# Design review: a 93-residue minibinder against a C-type lectin domain-containing protein

The target is a C-type lectin domain-containing protein from Littorina saxatilis.

Target sequence: MRLGLLTVGLLLPMIDSGVNARRCPDSWTRSGSKCFALVRDKQHWPEAQMTCEVLGGDLAVISNSVENRVVGNMLAVTGTAEAWIGLHDLLTERHFVWRKTNRVPTYTNWNDNQPDNWKGIEHCVTMRRSQKWNDVRSSASLPFVCETGQ

Starting binder sequence: EEEELLRVMNPKERERFRLLKDDQRIIRKTFRRMQRKLKRKLRANKDSMSPEEKEEFREMKRRLRKHQRFMDTQFDIRMERYKEKFRERLRRQ

Predicted complex (target, then binder):
Amino acid sequence: MRLGLLTVGLLLPMIDSGVNARRCPDSWTRSGSKCFALVRDKQHWPEAQMTCEVLGGDLAVISNSVENRVVGNMLAVTGTAEAWIGLHDLLTERHFVWRKTNRVPTYTNWNDNQPDNWKGIEHCVTMRRSQKWNDVRSSASLPFVCETGQ
Amino acid sequence: EEEELLRVMNPKERERFRLLKDDQRIIRKTFRRMQRKLKRKLRANKDSMSPEEKEEFREMKRRLRKHQRFMDTQFDIRMERYKEKFRERLRRQ
């Protein structure tokens, strides 16, 4: 009784009506009010930021575990080992802020023993396929994740 | 000047100094490449550009210069802070 009713009646209207949620551009992936895109061309961190701006956005800001999982899944599905996100400590060493907002992150998902600031030159942040974050030299050439929003 | 700073650095400090310079060099080359690419696109399209396309190119030029200034400023500040550590060490000798 309850299982049959939930399967037929309640789930179908919620799925079929879709949400009148704002849609992302073609090839972008939605997470809440944000859209994410993985660009698999490898670029240095500041070039990647410029490319995201040309696409109408910024390097991705990861504000919570749901967004982290969405972006991480994009890496997994495409076989991408590591990609730039918009976090950096270029202004003040060990003081990480988002490039888009200049705000300190409230959510983090650093890899174990990270950030390690290898030799004092790792100032930009990647997400790995493990969904964990790592700091890397801005001159590394990597795929990158852009975000755009309403 | 740089020679004097190098003499008071240990091997790890010298390696870090070289890596900082190398990172800066690579990023500067990246901006020069992007500037050349933008100039080539402008030259190829200048006679057929709409007013909106011209404004887009001006905006792209402004953004590129803004990012270049940001990165150059941060590399310069970071390099000078690093050097100052060793200038102090020299003064105490």
């Amino acid at each position: 009784m309850r299982l049959g009713l939930l399967t037929v009646g309640l789930l179908l209207p919620m799925i079929d009506s879709g949400v009148n949620a704002r849609r992302c551009p073609d090839s972008w992936t939605r997470s809440g009010s944000k859209c994410f895109a993985l660009v698999r061309d490898k670029q240095h961190w500041p070039e990647a930021q410029m490319t995201c701006e040309v696409l109408g956005g910024d390097l991705a800001v990861i504000s919570n575990s749901v967004e982290n999982r969405v972006v991480g899944n994009m890496l997994a599905v495409t076989g991408t080992a590591e990609a730039w996100i918009g976090l950096h400590d270029l202004l003040t060493e060990r003081h990480f802020v988002w490039r888009k907002t200049n705000r300190v992150p409230t959510y983090t998902n650093w890899n174990d023993n990270q950030p390690d600031n290898w030799k004092g030159i790792e100032h930009c942040v990647t997400m790995r396929r493990s969904q964990k974050w790592n700091d890397v030299r801005s001159s590394a050439s990597l795929p990158f994740v852009c975000e755009t929003g309403q | 000047e740089e020679e004097e700073l190098l003499r008071v650095m240990n091997p790890k400090e010298r390696e870090r100094f070289r890596l900082l310079k190398d990172d800066q060099r690579i990023i500067r080359k990246t901006f020069r490449r992007m500037q050349r690419k933008l100039k080539r696109k402008l030259r190829a399209n200048k006679d057929s550009m709409s007013p909106e396309e011209k404004e887009e190119f001006r905006e792209m030029k402004r953004r590129l210069r803004k990012h270049q200034r940001f990165m150059d400023t941060q590399f310069d500040i970071r390099m000078e802070r690093y050097k100052e550590k060793f200038r102090e060490r020299l003064r105490r000798q």

Every structure and binding outcome below is computed, not measured in an experiment.

1. The starting design is the first baseline, and the first candidate carries the edit R16→L. R16, on the binder's helix 2, lies against target residues K119 and G120 and hydrogen-bonds to their backbone. Predicted binding is essentially unchanged, so the baseline keeps R16. The new L16 still touches K119 but loses the hydrogen bonds. Arginine and the target's lysine are both positively charged, so removing that repulsion may offset the lost bonds.

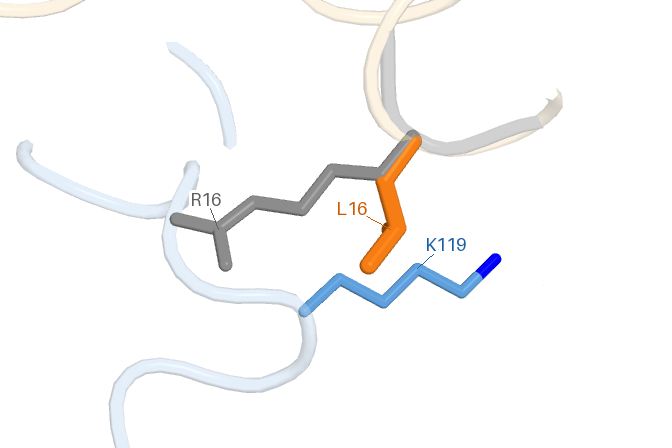
Close-up of R16→L, with the old side chain in gray, the new one in orange and target residue K119 in blue. Only one of the repeated predictions is pictured each time, with dashes for its possible hydrogen bonds; a bond that most other predictions lack is treated as absent in the text.

2. The next candidate makes the edit F75→L on helix 3 of the binder. F75 has only marginal contact with the target, near S138. The edit is predicted to be severely damaging, and F75 stays. The model no longer places the binder with confidence, so there are no new contacts to interpret. So slight a contact does not explain so large a drop; F75 may matter more within the binder than at the interface.

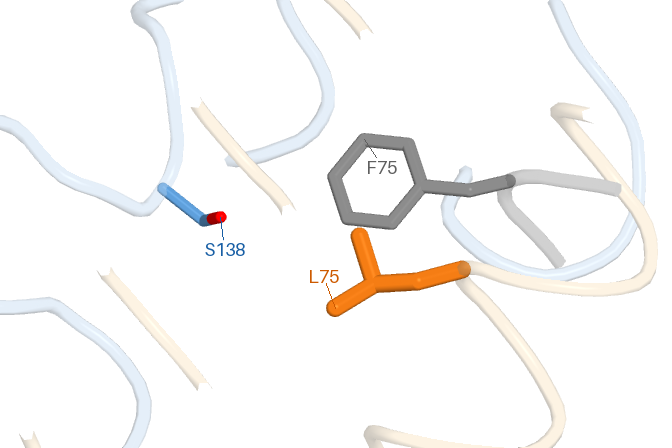
Close-up of F75→L beside target residue S138.

3. Here the edit is R78→Y, also on helix 3. R78 hydrogen-bonds to the backbone of the target's D89 and L90, forms a salt bridge with E93, and contacts H123. This candidate comes out behind in the prediction, and the baseline keeps R78. Y78 retains the backbone hydrogen bonds and touches L90 and H123, but an uncharged tyrosine cannot form the salt bridge with E93, which probably contributes to the loss. Hydrogen bonds from the binder's D23 to S138 and S139 also disappear.

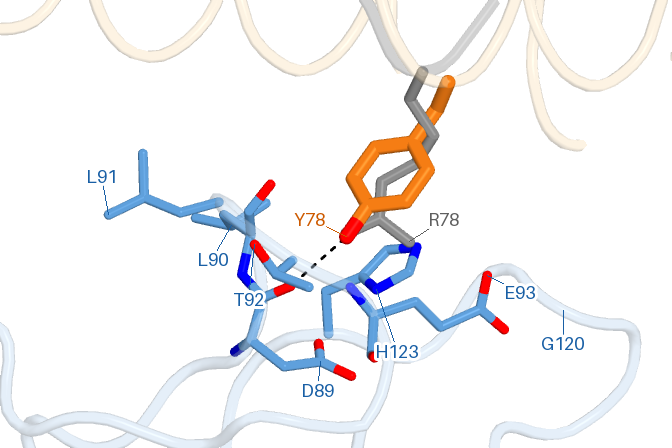
Close-up of R78→Y, with target residues D89, L90, L91, T92, E93, G120 and H123.

4. This candidate carries Q74→L. Q74, on helix 3, rests against the target's L90 and L91. Computed binding goes down, and Q74 is retained. L74 touches the same two leucines, so its direct contacts do not account for the result. The whole pose shifts, however, and the binder's R63 and H67 both lose their polar contacts with E53, a plausible source of the penalty.

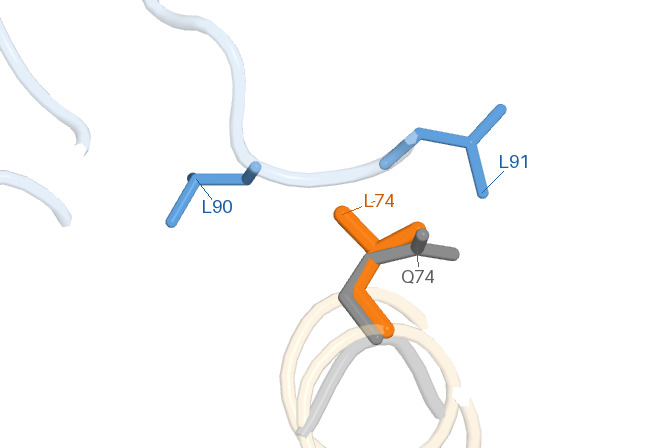
Close-up of Q74→L, with target residues L90 and L91.

5. The same position is then given a large aromatic side chain, Q74→W, in place of the glutamine beside L90 and L91. The edit is predicted to impair binding, so the baseline does not change. W74 hydrogen-bonds to the backbone of L90 and reaches H123, but gives up L91. Meanwhile R16 and R78 each lose a backbone hydrogen bond, to K119 and D89 respectively. Tryptophan's bulk may be disturbing its neighbors.

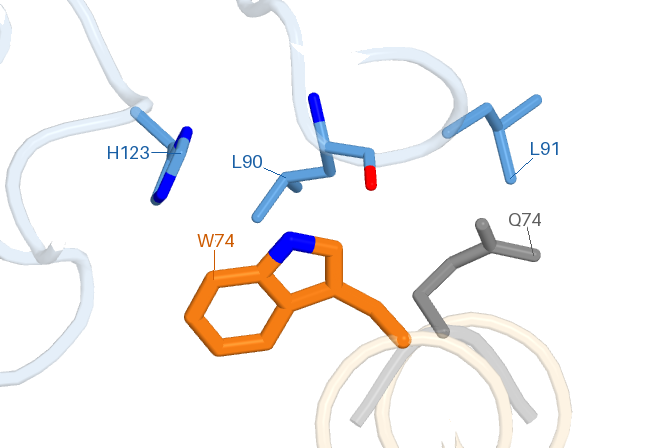
Close-up of Q74→W, with target residues L90, L91 and H123.

6. On helix 2, this candidate makes the edit L20→M. L20 sits against the target's I121. The edit is predicted to improve binding, and M20 joins the baseline. The contacts at the site do not explain why, since M20 touches I121 less than leucine did. Elsewhere, the binder's D23 trades some of its serine hydrogen bonds for a salt bridge with R137, and M60 now meets M50. These changes may help, but the link is uncertain.

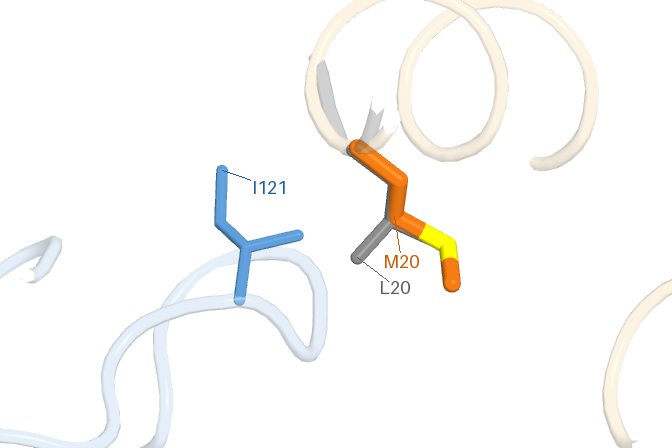
Close-up of L20→M, with target residue I121.

7. With M20 in place, the next candidate tests Q74→I, replacing the glutamine that lies against L90 and L91. The edit is predicted to be tolerated, with no clear gain or loss, and Q74 remains. I74 keeps both leucine contacts, while R78 loses its hydrogen bond to the backbone of D89 and F70 loses contact with L90. Isoleucine's greasy surface suits the leucines, which may balance those losses.

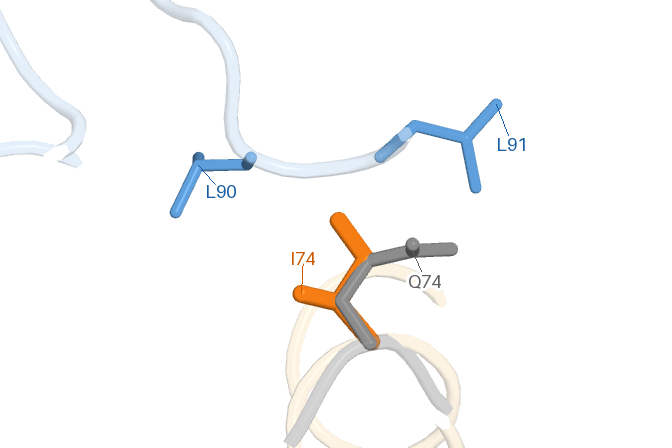
Close-up of Q74→I, with target residues L90 and L91.

8. The edit is now D23→E on helix 2. In the current baseline, D23 forms a salt bridge with the target's R137 and a hydrogen bond with S139. This candidate comes out ahead in the prediction, and E23 is carried forward alongside M20. E23 hydrogen-bonds to both S138 and S139, at side chain and backbone, although the salt bridge with R137 is no longer seen. The likely reason is reach: glutamate keeps the negative charge on a longer side chain, which can engage both serines.

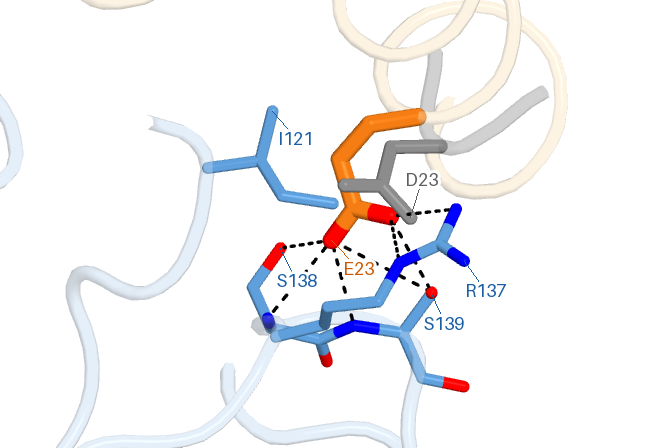
Close-up of D23→E, with target residues I121, R137, S138 and S139.

9. This candidate carries R63→K on helix 3. R63 touches the target's M50 and E53, with a salt bridge and a backbone hydrogen bond to E53. Predicted binding holds steady, and the baseline keeps R63. K63 contacts only M50 in the model. Lysine preserves the positive charge near E53, which may be enough even without a modelled salt bridge.

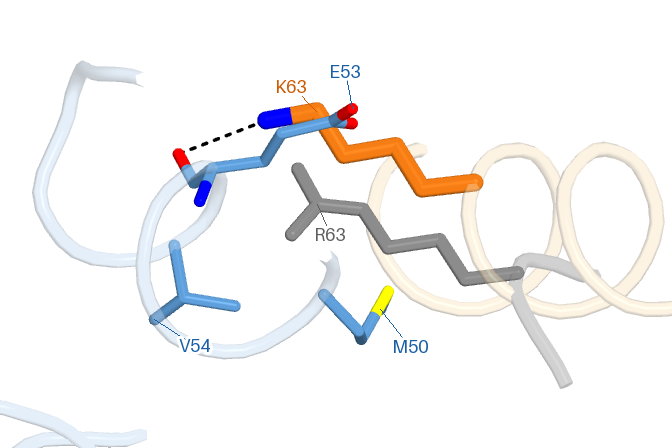
Close-up of R63→K, with target residues M50, E53 and V54.

10. The next edit is M71→L, also on helix 3, where M71 contacts W45, P46 and L90 of the target. Computed binding goes down sharply, and M71 stays. L71 holds on to P46 and L90 but loses W45. Leucine is just as greasy but shorter, so lost reach is a reasonable suspect, though one missing contact seems a small cause for so large a drop.

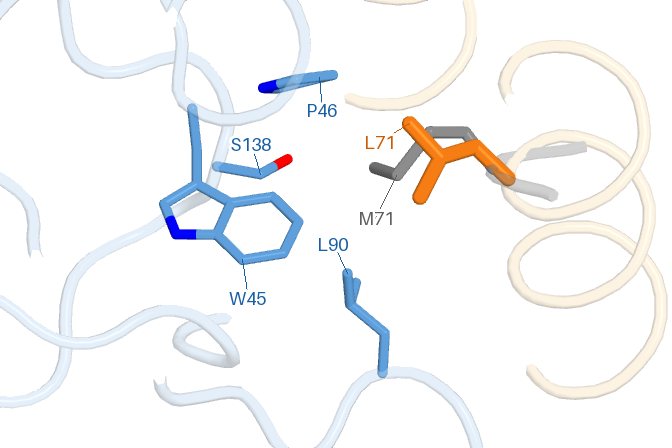
Close-up of M71→L, with target residues W45, P46, L90 and S138.

11. Returning to helix 2, this candidate makes the edit E23→K, reversing the charge of the residue that hydrogen-bonds to S138 and S139. The edit is predicted to be highly damaging, and E23 remains. No reliable placement of the binder emerges, so its contacts cannot be read. The probable problem is charge: lysine would bring a positive group close to the target's positive R137.

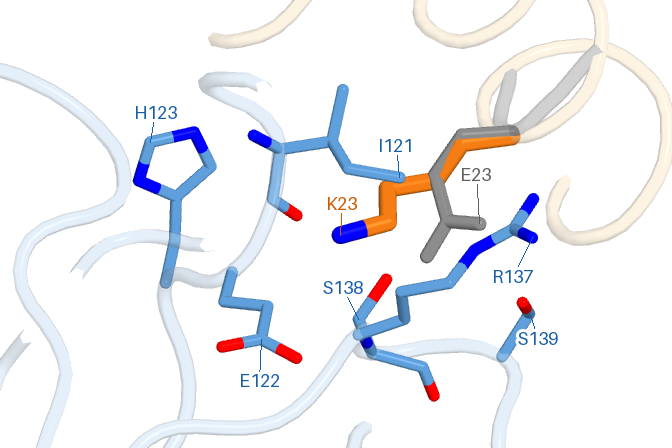
Close-up of E23→K, with target residues I121, E122, H123, R137, S138 and S139.

12. R78→Y is tested once more, now beside M20 and E23. R78 still hydrogen-bonds to the backbone of D89 and L90 and pairs with E93. This time predicted binding is unchanged, and the baseline retains R78. Y78 hydrogen-bonds to the backbone of D89 and E93 and touches L90, E93 and H123. Those contacts may make up for the missing charge, so the cost of tyrosine here appears to depend on the surrounding sequence.

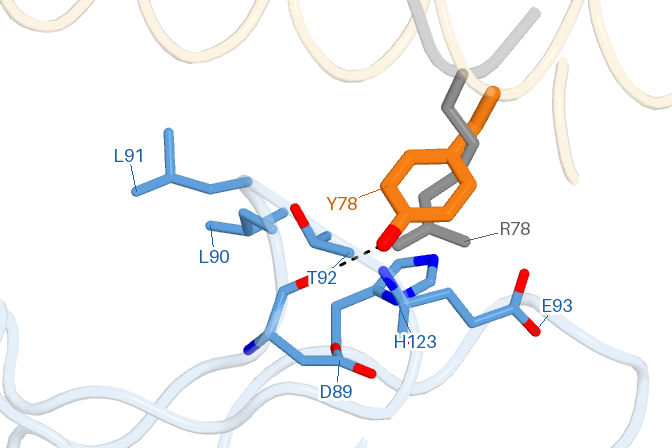
Close-up of R78→Y in the M20 and E23 background, with target residues D89, L90, L91, T92, E93 and H123.

13. On helix 3, the edit is H67→F. H67 touches M50 and E53 and hydrogen-bonds to E53 and R99. The edit is predicted to be advantageous, and F67 enters the baseline with M20 and E23. F67 gives up both hydrogen bonds and instead lies against W45, P46, Q49, M50 and R99. An aromatic, nonpolar ring probably suits this largely greasy patch better than histidine does.

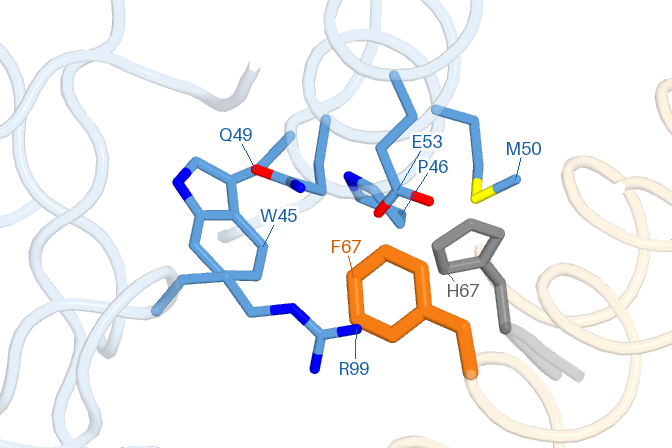
Close-up of H67→F, with target residues W45, P46, Q49, M50, E53 and R99.

14. Against the updated baseline, this candidate makes the edit Q74→Y, at the glutamine facing L90 and L91. Predicted binding is reduced, and Q74 stays. Y74 keeps L90, swaps L91 for H123, and coincides with the loss of M71's contact with P46. As a bulky aromatic, tyrosine may fit poorly beside these neighbors.

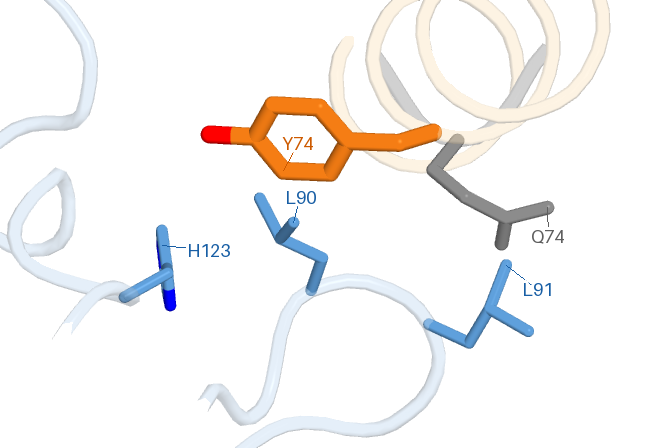
Close-up of Q74→Y, with target residues L90, L91 and H123.

15. The last candidate carries R78→K, replacing the arginine that hydrogen-bonds to the backbone of D89 and L90 and pairs with E93. The edit is predicted to be neutral, so R78 is retained. K78 keeps the hydrogen bond to the backbone of L90 and touches L90 and H123, but shows no salt bridge with E93. Its conserved positive charge may still suit this acidic spot.

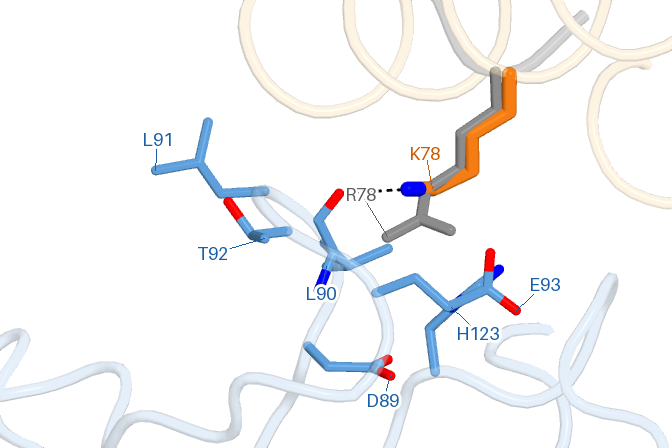
Close-up of R78→K, with target residues D89, L90, L91, T92, E93 and H123.

The best design overall is therefore the start plus L20→M, D23→E and H67→F, and its predicted binding is far better than that of the starting design.

Final binder sequence: EEEELLRVMNPKERERFRLMKDEQRIIRKTFRRMQRKLKRKLRANKDSMSPEEKEEFREMKRRLRKFQRFMDTQFDIRMERYKEKFRERLRRQ

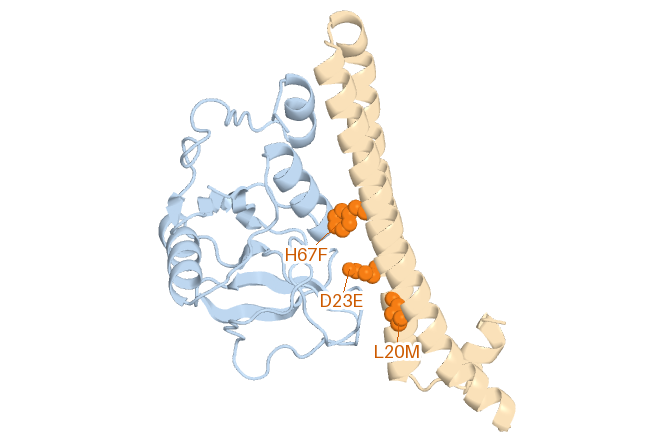
The whole final complex, with the target in pale blue, the binder in pale orange and the side chains that differ from the start as orange spheres.

Taken together, the predictions favor a two-helix interface with distinct chemistry along it. Position 23 should be acidic and long enough to engage S138 and S139: glutamate ranks above aspartate, and lysine beside R137 is best avoided. Position 67 favors a nonpolar aromatic against W45, P46 and M50. Position 71 favors methionine over leucine beside P46 and L90, and position 20 also favors methionine, though the contacts there give no clear reason. Position 74, facing L90 and L91, is best left as glutamine; isoleucine is tolerated, while leucine, tryptophan and tyrosine all cost predicted binding. At position 78, near D89 and E93, arginine and lysine score alike, and tyrosine is a risk that depends on its background. Position 63 needs only a positive charge near E53, as far as the one swap tested can show, and position 16 accepts either arginine or leucine near K119. F75 should be kept despite its slight contact with the target.